Student: The target is an Arc-like DNA binding domain-containing protein from Acinetobacter, and the binder is a 65-residue minibinder.

Target sequence: MSNQADHTIVRLRVPPELKQKIEKSAEENNRSQSAEMVARLEQSFESAFFSDEEKAQYGKGFLSGTATALSMLYGNVLNKLEHQYTNNPTPELHLEVEKYKFLIEKLELIADNKDKSPILDEFKKAP

Starting binder: SKRELVIKEYERLANSPENQEEIAREIDEIIKKYDGDPEKILEKIVELPQGFGEMFMDEAEKKFQ

In silico complex, binder last:
């Protein structure tokens, strides 16, 4: 019994150009043409080193870190706007103050969204 | 490993001052474009960074394929 006891045979007709590429690649990789084809088929189903779920977690982490940075940045903008409004209380400045208060509140809620997946320890927060 | 190389490249892209400045600029444009519609502003400033994070991973992977 060999390591290939659970394998099946699949028959493929291959154009001559592709056959030559397979032969050359197999030689370069020091393996049989069958091993080369199986490896390339496996690679084609492994389109990425990271799953879609893992990539989504990196996206969520980047969002959390960006939200943290933006809330701090907009806190500085809000402080300046509040000072300006105190000195010159116009309706336009009032609306700007309230806009930034709203954005900061929501950004802080977004930043508190923790990574609930244990997949990526080195990616707990945005870089 | 190649996964570790991809993660390091992701970190380089995500921490890049040029990329962070571009993202900040796009967010400023969203706030101006949708002034008066704070719910739309929030929707866009959630979508944009999340998409960038996924894009940085895609780009980092391509470098090492």
């Amino acid at each position: 019994m060999s390591n290939q006891a659970d394998h099946t045979i699949v028959r493929l007709r291959v154009p001559p150009e592709l056959k030559q590429k397979i032969e050359k690649s197999a030689e370069e990789n020091n393996r049989s043409q069958s091993a080369e084809m199986v490896a390339r088929l496996e690679q084609s189903f492994e389109s990425a080193f990271f799953s879609d779920e893992e990539k989504a977690q990196y996206g969520k982490g980047f969002l959390s870190g960006t939200a943290t940075a933006l809330s701090m940045l907009y806190g500085n903008v809000l402080n300046k706007l509040e000072h300006q409004y105190t000195n010159n209380p116009t309706p336009e400045l009032h609306l700007e103050v309230e806009k930034y208060k709203f954005l900061i509140e929501k950004l802080e809620l977004i930043a508190d969204n923790k990574d609930k997946s244990p997949i990526l320890d080195e990616f707990k927060k945005a870089p | 490993s190649k996964r570790e190389l991809v993660i390091k490249e992701y970190e380089r892209l995500a921490n890049s001052p040029e990329n962070q400045e571009e993202i900040a600029r796009e967010i400023d444009e969203i706030i101006k474009k949708y002034d008066g519609d704070p719910e739309k502003i929030l929707e866009k400033i959630v979508e944009l960074p999340q998409g960038f994070g996924e894009m940085f991973m895609d780009e980092a992977e391509k470098k090492f394929q």

How does the starting design sit on the target?

Tutor: The structures and the changes in binding all come from computation, and none is confirmed by measurement. The binder's three helices meet a largely helical, hydrophobic surface. In helix 1, R3, V6 and I7 lie against target F50, and Y10 against target Y58. Binder A14, I23, P49, F52 and F56 gather around target F62, while binder M57 meets target F50 and Y58. Salt bridges join binder R3 to target E54, binder D35 to target K99, and binder D58 and E61 to target K55.

Student: What does Y10F do?

Tutor: It is predicted to be very harmful, so Y10 stays. Either ring rests against target Y58, and binder M57 even gains contact with target K55. The contacts don't explain the loss, though the replacement removes only a hydroxyl, which suggests that this group matters.

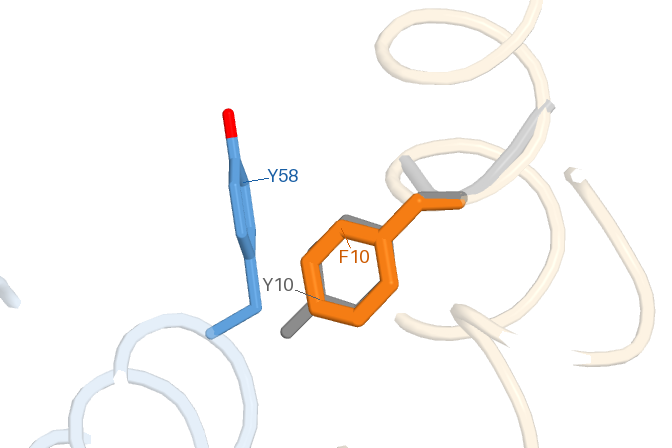
Y10F beside target Y58, with the old binder laid onto the new pose, the old side chain in gray, the new in orange and the target in blue. Each close-up shows one of several predicted models, with close polar atoms joined by dashes; the text counts only contacts that most of the models share.

Student: What about E11L/N15Q/I27A?

Tutor: Predicted affinity is higher, and this becomes the best design so far. In helix 1, position 11 loses a faint contact with target E122, and position 15 has no lasting contact before or after. In helix 2, the smaller A27 still reaches target L70. Elsewhere, binder R3, I7 and I31 gain target F49, Y58 and Y100 respectively, while binder F52, E54 and D58 lose target F62, A56 and K55. The binder may settle differently, but no single replacement can take the credit.

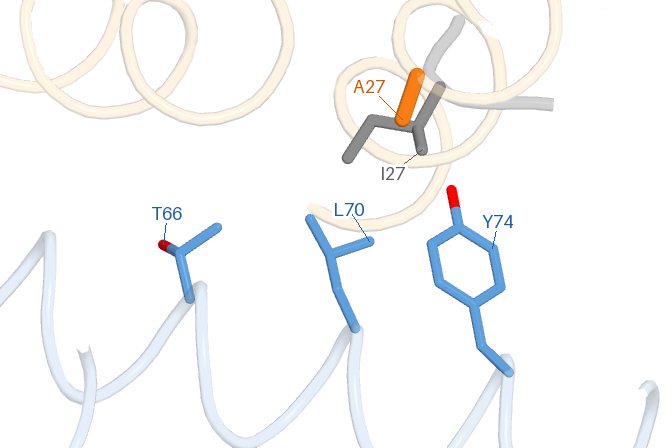
I27A with target T66, L70 and Y74.

Student: How does I7T/A27L/E47N fare?

Tutor: The calculation strongly disfavors it, and it is dropped. Beforehand, binder I7 touches target F50 and Y58, binder A27 touches target L70, and E47 in helix 3 has no stable partner. The variant cannot be placed reliably, so its contacts are unknown. Threonine could weaken helix 1, or leucine could crowd position 27.

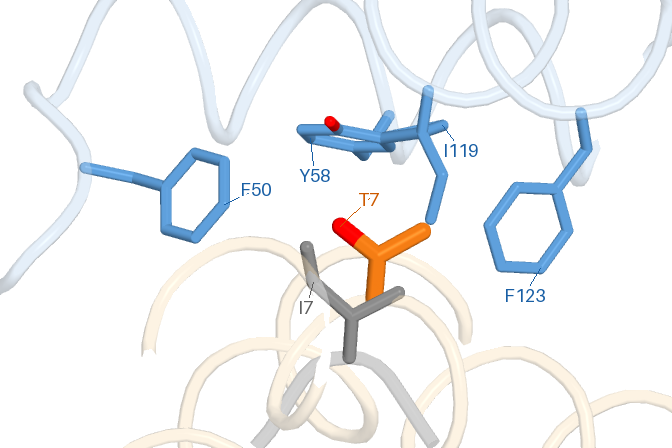
I7T with target F50, Y58, I119 and F123.

Student: And D28E/D35E/I41V?

Tutor: The predicted effect is strongly negative, with no dependable binding arrangement, so it is set aside. Binder D28 only grazes target Y74, loop residue D35 pairs with target K99 close to the like-charged target E96, and I41 in helix 3 meets target L103. Lengthening the loop's acid or shortening the isoleucine might spoil the fit, but these effects can't be separated.

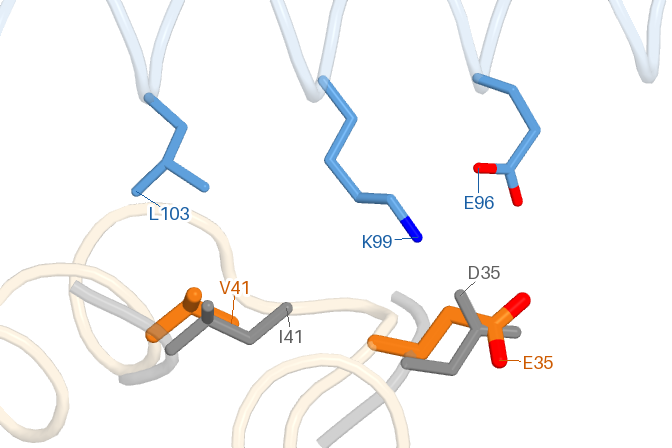
D35E and I41V with target E96, K99 and L103.

Student: What happens with I7A?

Tutor: It is predicted to be helpful and is carried forward. Isoleucine touches target F50 and Y58, whereas alanine keeps only Y58. Lost contact alone doesn't explain a gain. Perhaps a small residue that readily forms helices lets helix 1 sit more comfortably against these rings.

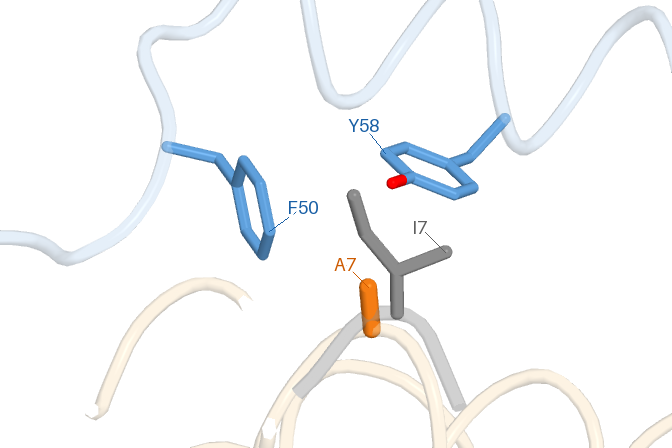
I7A with target F50 and Y58.

Student: What about L42D/E61L/F64M?

Tutor: Predicted affinity is much lower, and the variant is discarded without a trustworthy placement. In helix 3, L42 normally nestles among target F102, L103, K106 and L107. Binder E61 touches target F49 and pairs with target K55, while binder F64 just brushes that same phenylalanine. Putting a charge in a mostly oily patch and removing a salt bridge are both plausible costs.

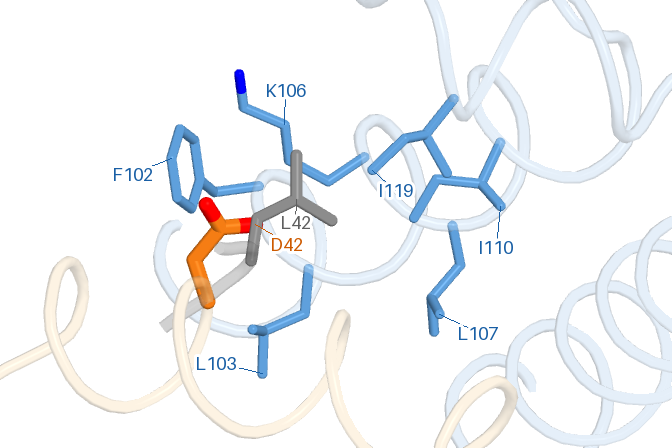
L42D with target F102, L103, K106, L107, I110 and I119.

Student: What does E61R do?

Tutor: It is strongly disfavored by the calculation, so E61 stays. Arginine still lies against target F49, but the salt bridge to target K55 disappears, as does binder M57's contact with that lysine. This suggests that the negative charge matters here.

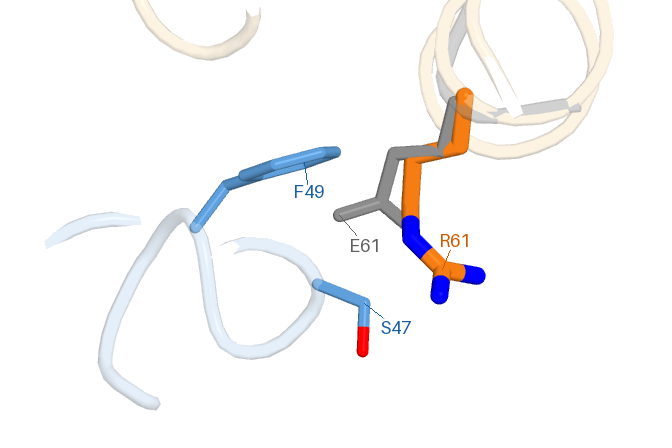
E61R with target S47 and F49, the old binder laid onto the new pose.

Student: And R3K?

Tutor: It is predicted to be harmless, but brings no clear gain and is not kept. Lysine preserves the salt bridge to target E54 and the contact with target F50, while losing target F49, including a backbone hydrogen bond. Elsewhere, binder L11 replaces binder V46 against target F123, and binder L42 loses target F102. Retaining a long, positive side chain may be enough.

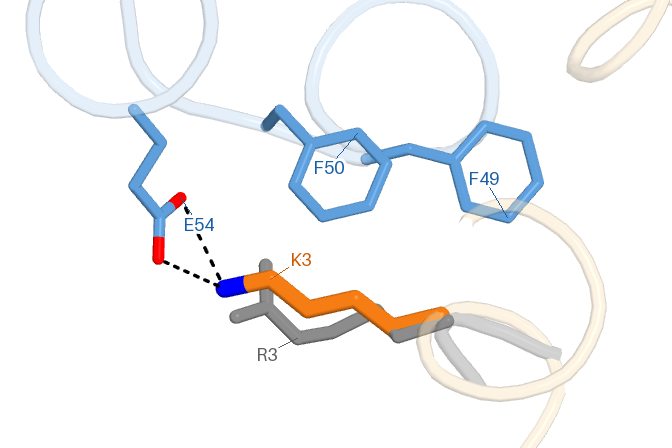
R3K with target F49, F50 and E54, the old binder laid onto the new pose.

Student: How does E61K fare?

Tutor: Its predicted effect is strongly negative, and it is dropped. Lysine keeps target F49 and adds contact with target S47, including a backbone hydrogen bond. However, it puts a positive charge beside target K55 where there was a salt bridge, and binder M57 again loses that lysine. The new bond apparently cannot make up for reversing the charge.

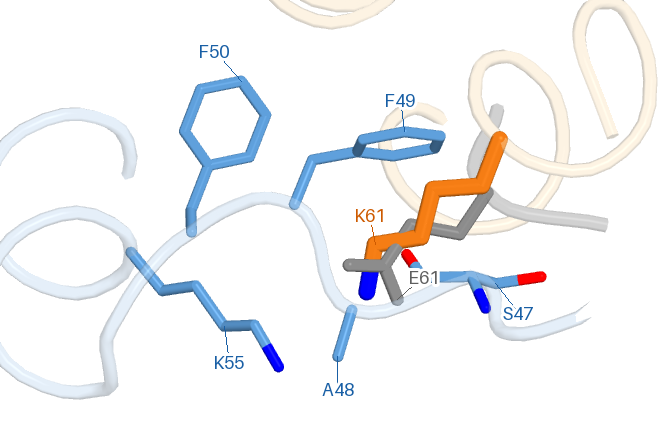
E61K with target S47, A48, F49, F50 and K55.

Student: What about Y10V/P38T/E43F?

Tutor: It is predicted to be very harmful and is not adopted. In the best design so far, Y10 both leans on target Y58 and hydrogen bonds to its backbone. In helix 3, P38 meets target F102, and E43 has no regular partner. The variant's position is uncertain. Valine lacks both ring and hydroxyl, a likely cost given Y10F, though the other replacements may contribute.

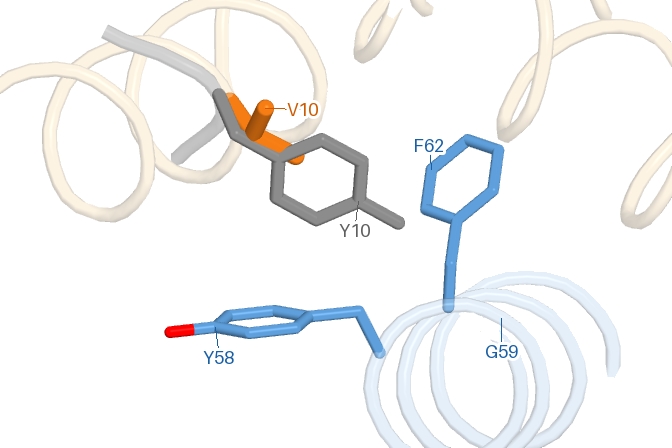
Y10V with target Y58, G59 and F62, the variant laid onto the earlier design's pose.

Student: What happens with R3Y/A14L/M57W?

Tutor: Predicted affinity is far lower, no convincing complex emerges, and nothing is kept. Tyrosine cannot reproduce binder R3's salt bridge to target E54. The other replacements add bulk where binder A14 meets target F62 and binder M57 meets target F50, K55 and Y58. Lost charge, crowding or both could be responsible.

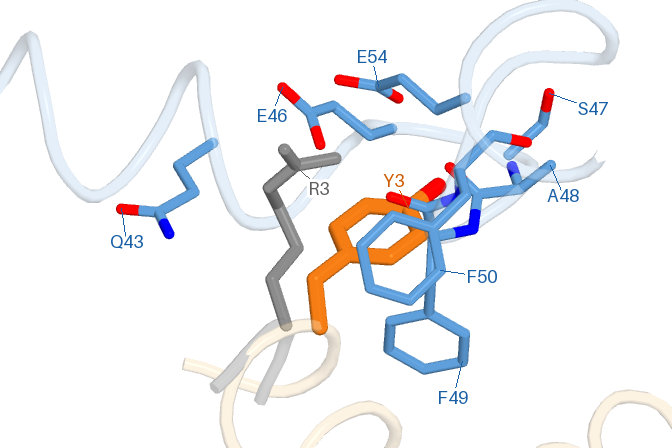
R3Y with target residues including F49, F50 and E54, the variant laid onto the earlier design's pose.

Student: And D28A/L42V/M57R?

Tutor: The calculation heavily disfavors it, so it is discarded, and its contacts remain unresolved. Binder D28 has only a marginal contact with target Y74 to lose. Valine may fall short of the patch around target L103 and L107 that leucine fills, and arginine replaces methionine with a positive charge near target K55. Neither explanation is isolated here.

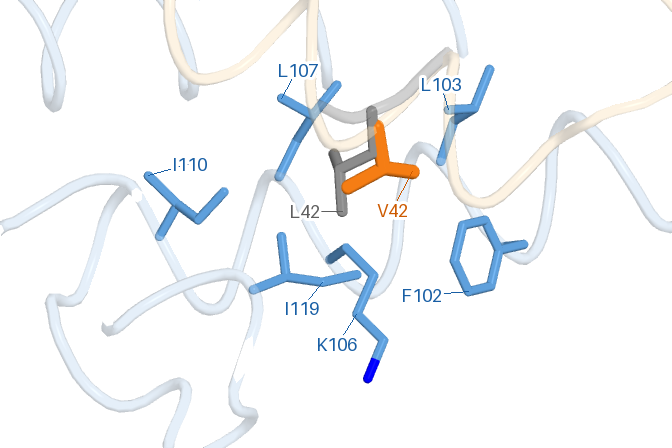
L42V with target residues including F102, L103, K106 and L107, the variant laid onto the earlier design's pose.

Student: What does V6Q do?

Tutor: It is predicted to be very harmful, so V6 stays. This helix 1 valine sits against target F49 and F50, and with glutamine the binder has no reliable placement. Those rings probably suit a compact hydrophobic neighbor better than a longer, polar one.

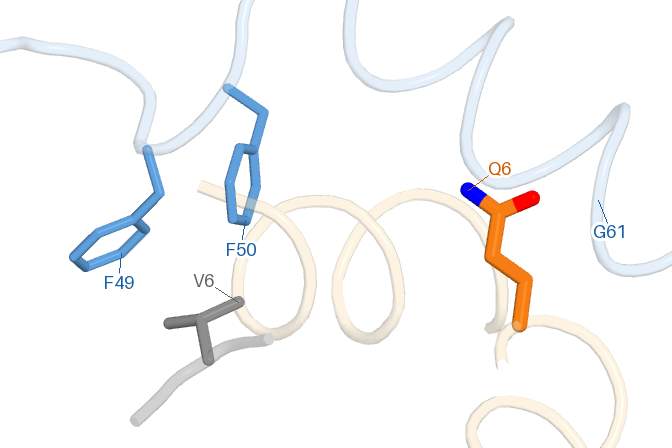
V6Q with target F49, F50 and G61, the variant laid onto the earlier design's pose.

Student: How about E43R?

Tutor: Predicted affinity is essentially unchanged, and E43 is retained. Neither side chain makes lasting contact with the target, which may be why this helix 3 position tolerates a charge reversal.

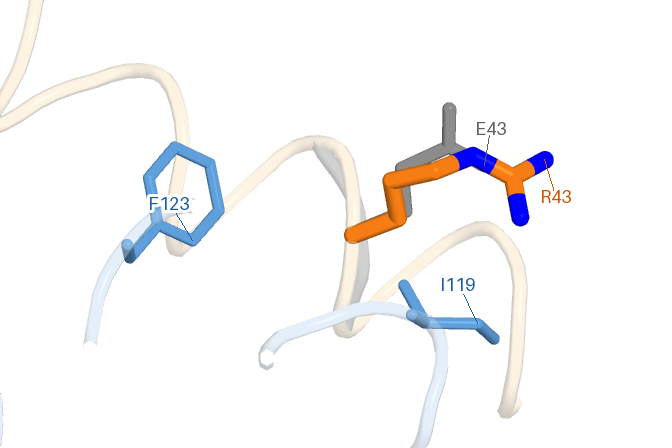
E43R with target I119 and F123.

Student: How does K2E/A14M/E61N fare?

Tutor: The predicted effect is strongly negative, and the variant, whose placement is uncertain, is dropped. Beforehand, binder K2 and E61 touch target F49, and binder A14 touches target F62. Asparagine cannot keep the salt bridge to target K55, which fits the other losses at position 61. The charge reversal and added bulk in helix 1 could also matter.

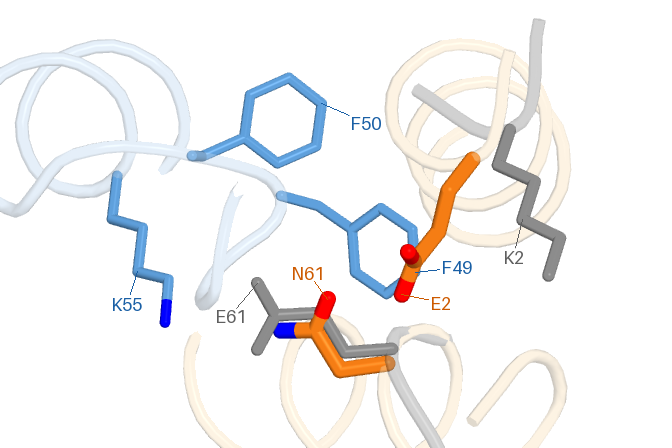
E61N and K2E with target F49, F50 and K55, the variant laid onto the earlier design's pose.

Student: What about Q50L/M57D/Q65M?

Tutor: Predicted affinity is much lower, with no credible arrangement, so it is set aside. Binder Q50 only skims target F123, and the binder's terminal Q65 touches target F49. Aspartate is short and charged, probably a poor substitute for methionine against target F50 and Y58. Still, position 57 never changes alone, so its role remains an inference.

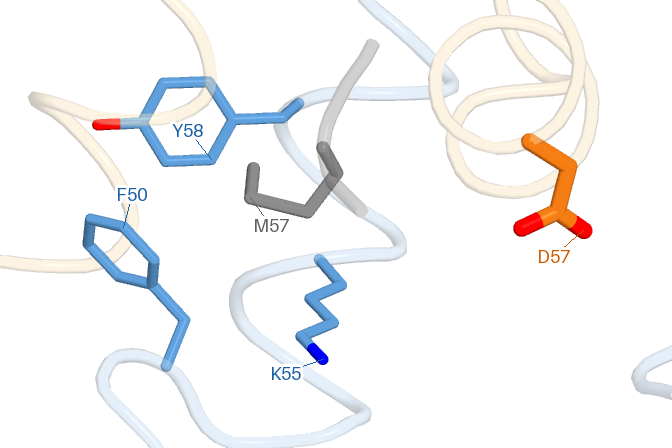
M57D with target F50, K55 and Y58, the variant laid onto the earlier design's pose.

Student: What happens with P49I?

Tutor: It is favored by the calculation and joins the best design so far. Like proline, isoleucine contacts target F62, L63 and T66. Binder Q20 gains a hydrogen bond to target T66, while binder L42 loses target F102. Isoleucine may fit this largely hydrophobic patch better, or its backbone NH, which proline lacks, may change how helix 3 settles.

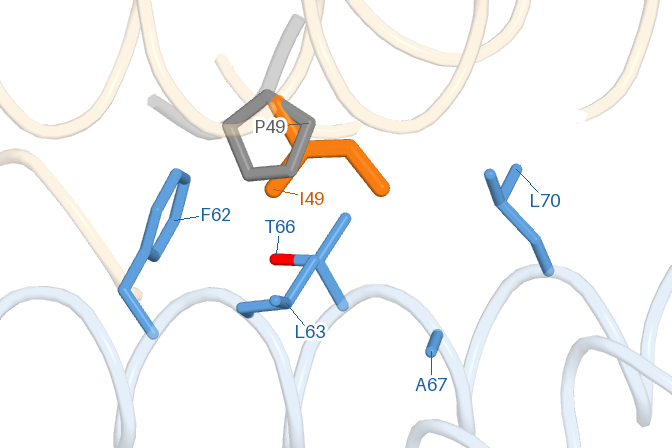
P49I with target F62, L63, T66, A67 and L70.

Student: And D28E?

Tutor: The predicted effect is neutral, so D28 stays. This helix 2 position trades a glancing contact with target Y74 for one with target Y100. That hints that the loss with D28E/D35E/I41V comes from the other replacements or the combination, although the surrounding design now differs.

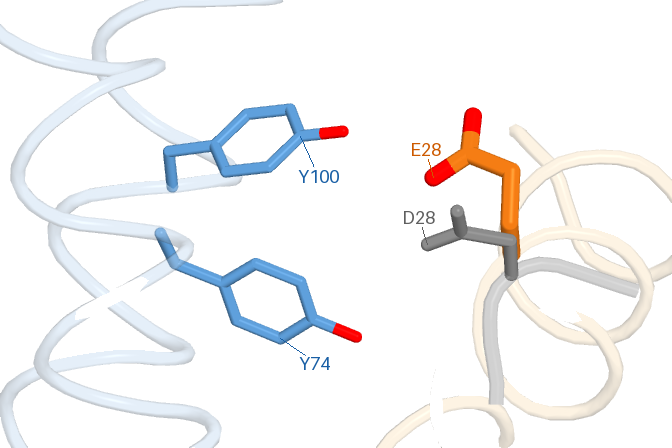
D28E with target Y74 and Y100.

Student: Which design is best overall?

Tutor: The one carrying I7A/E11L/N15Q/I27A/P49I. Its predicted affinity is much higher than the starting design's, and its interface is modelled with confidence.

Final binder: SKRELVAKEYLRLAQSPENQEEIAREADEIIKKYDGDPEKILEKIVELIQGFGEMFMDEAEKKFQ

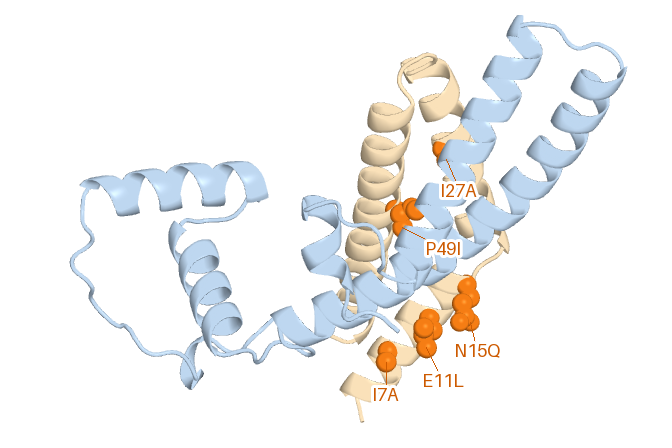
The whole final complex, with the target in pale blue, the binder in pale orange and the side chains that differ from the start as orange spheres.

Student: What does this target want from a binder?

Tutor: The predictions favor hydrophobic cover for its aromatic residues. Binder V6 and M57 serve the region of target F49, F50 and Y58, and binder A14, I23, I49, F52 and F56 surround target F62. Binder I31, I41 and L42 extend the interface toward target L103 and L107. Single replacements support a compact hydrophobic residue at binder position 6, alanine at 7, tyrosine with its hydroxyl at 10 and isoleucine at 49.

They also favor matched charges: an acid at binder position 61 for target K55, and arginine or lysine at 3 for target E54. Binder positions 28 and 43 tolerate the single replacements tried. The clearest things to avoid are a positive charge at 61, glutamine at 6 and loss of the hydroxyl at 10. Less certainly, because the evidence comes from combined replacements, the predictions argue against charge at 42 or 57 and extra bulk at 14.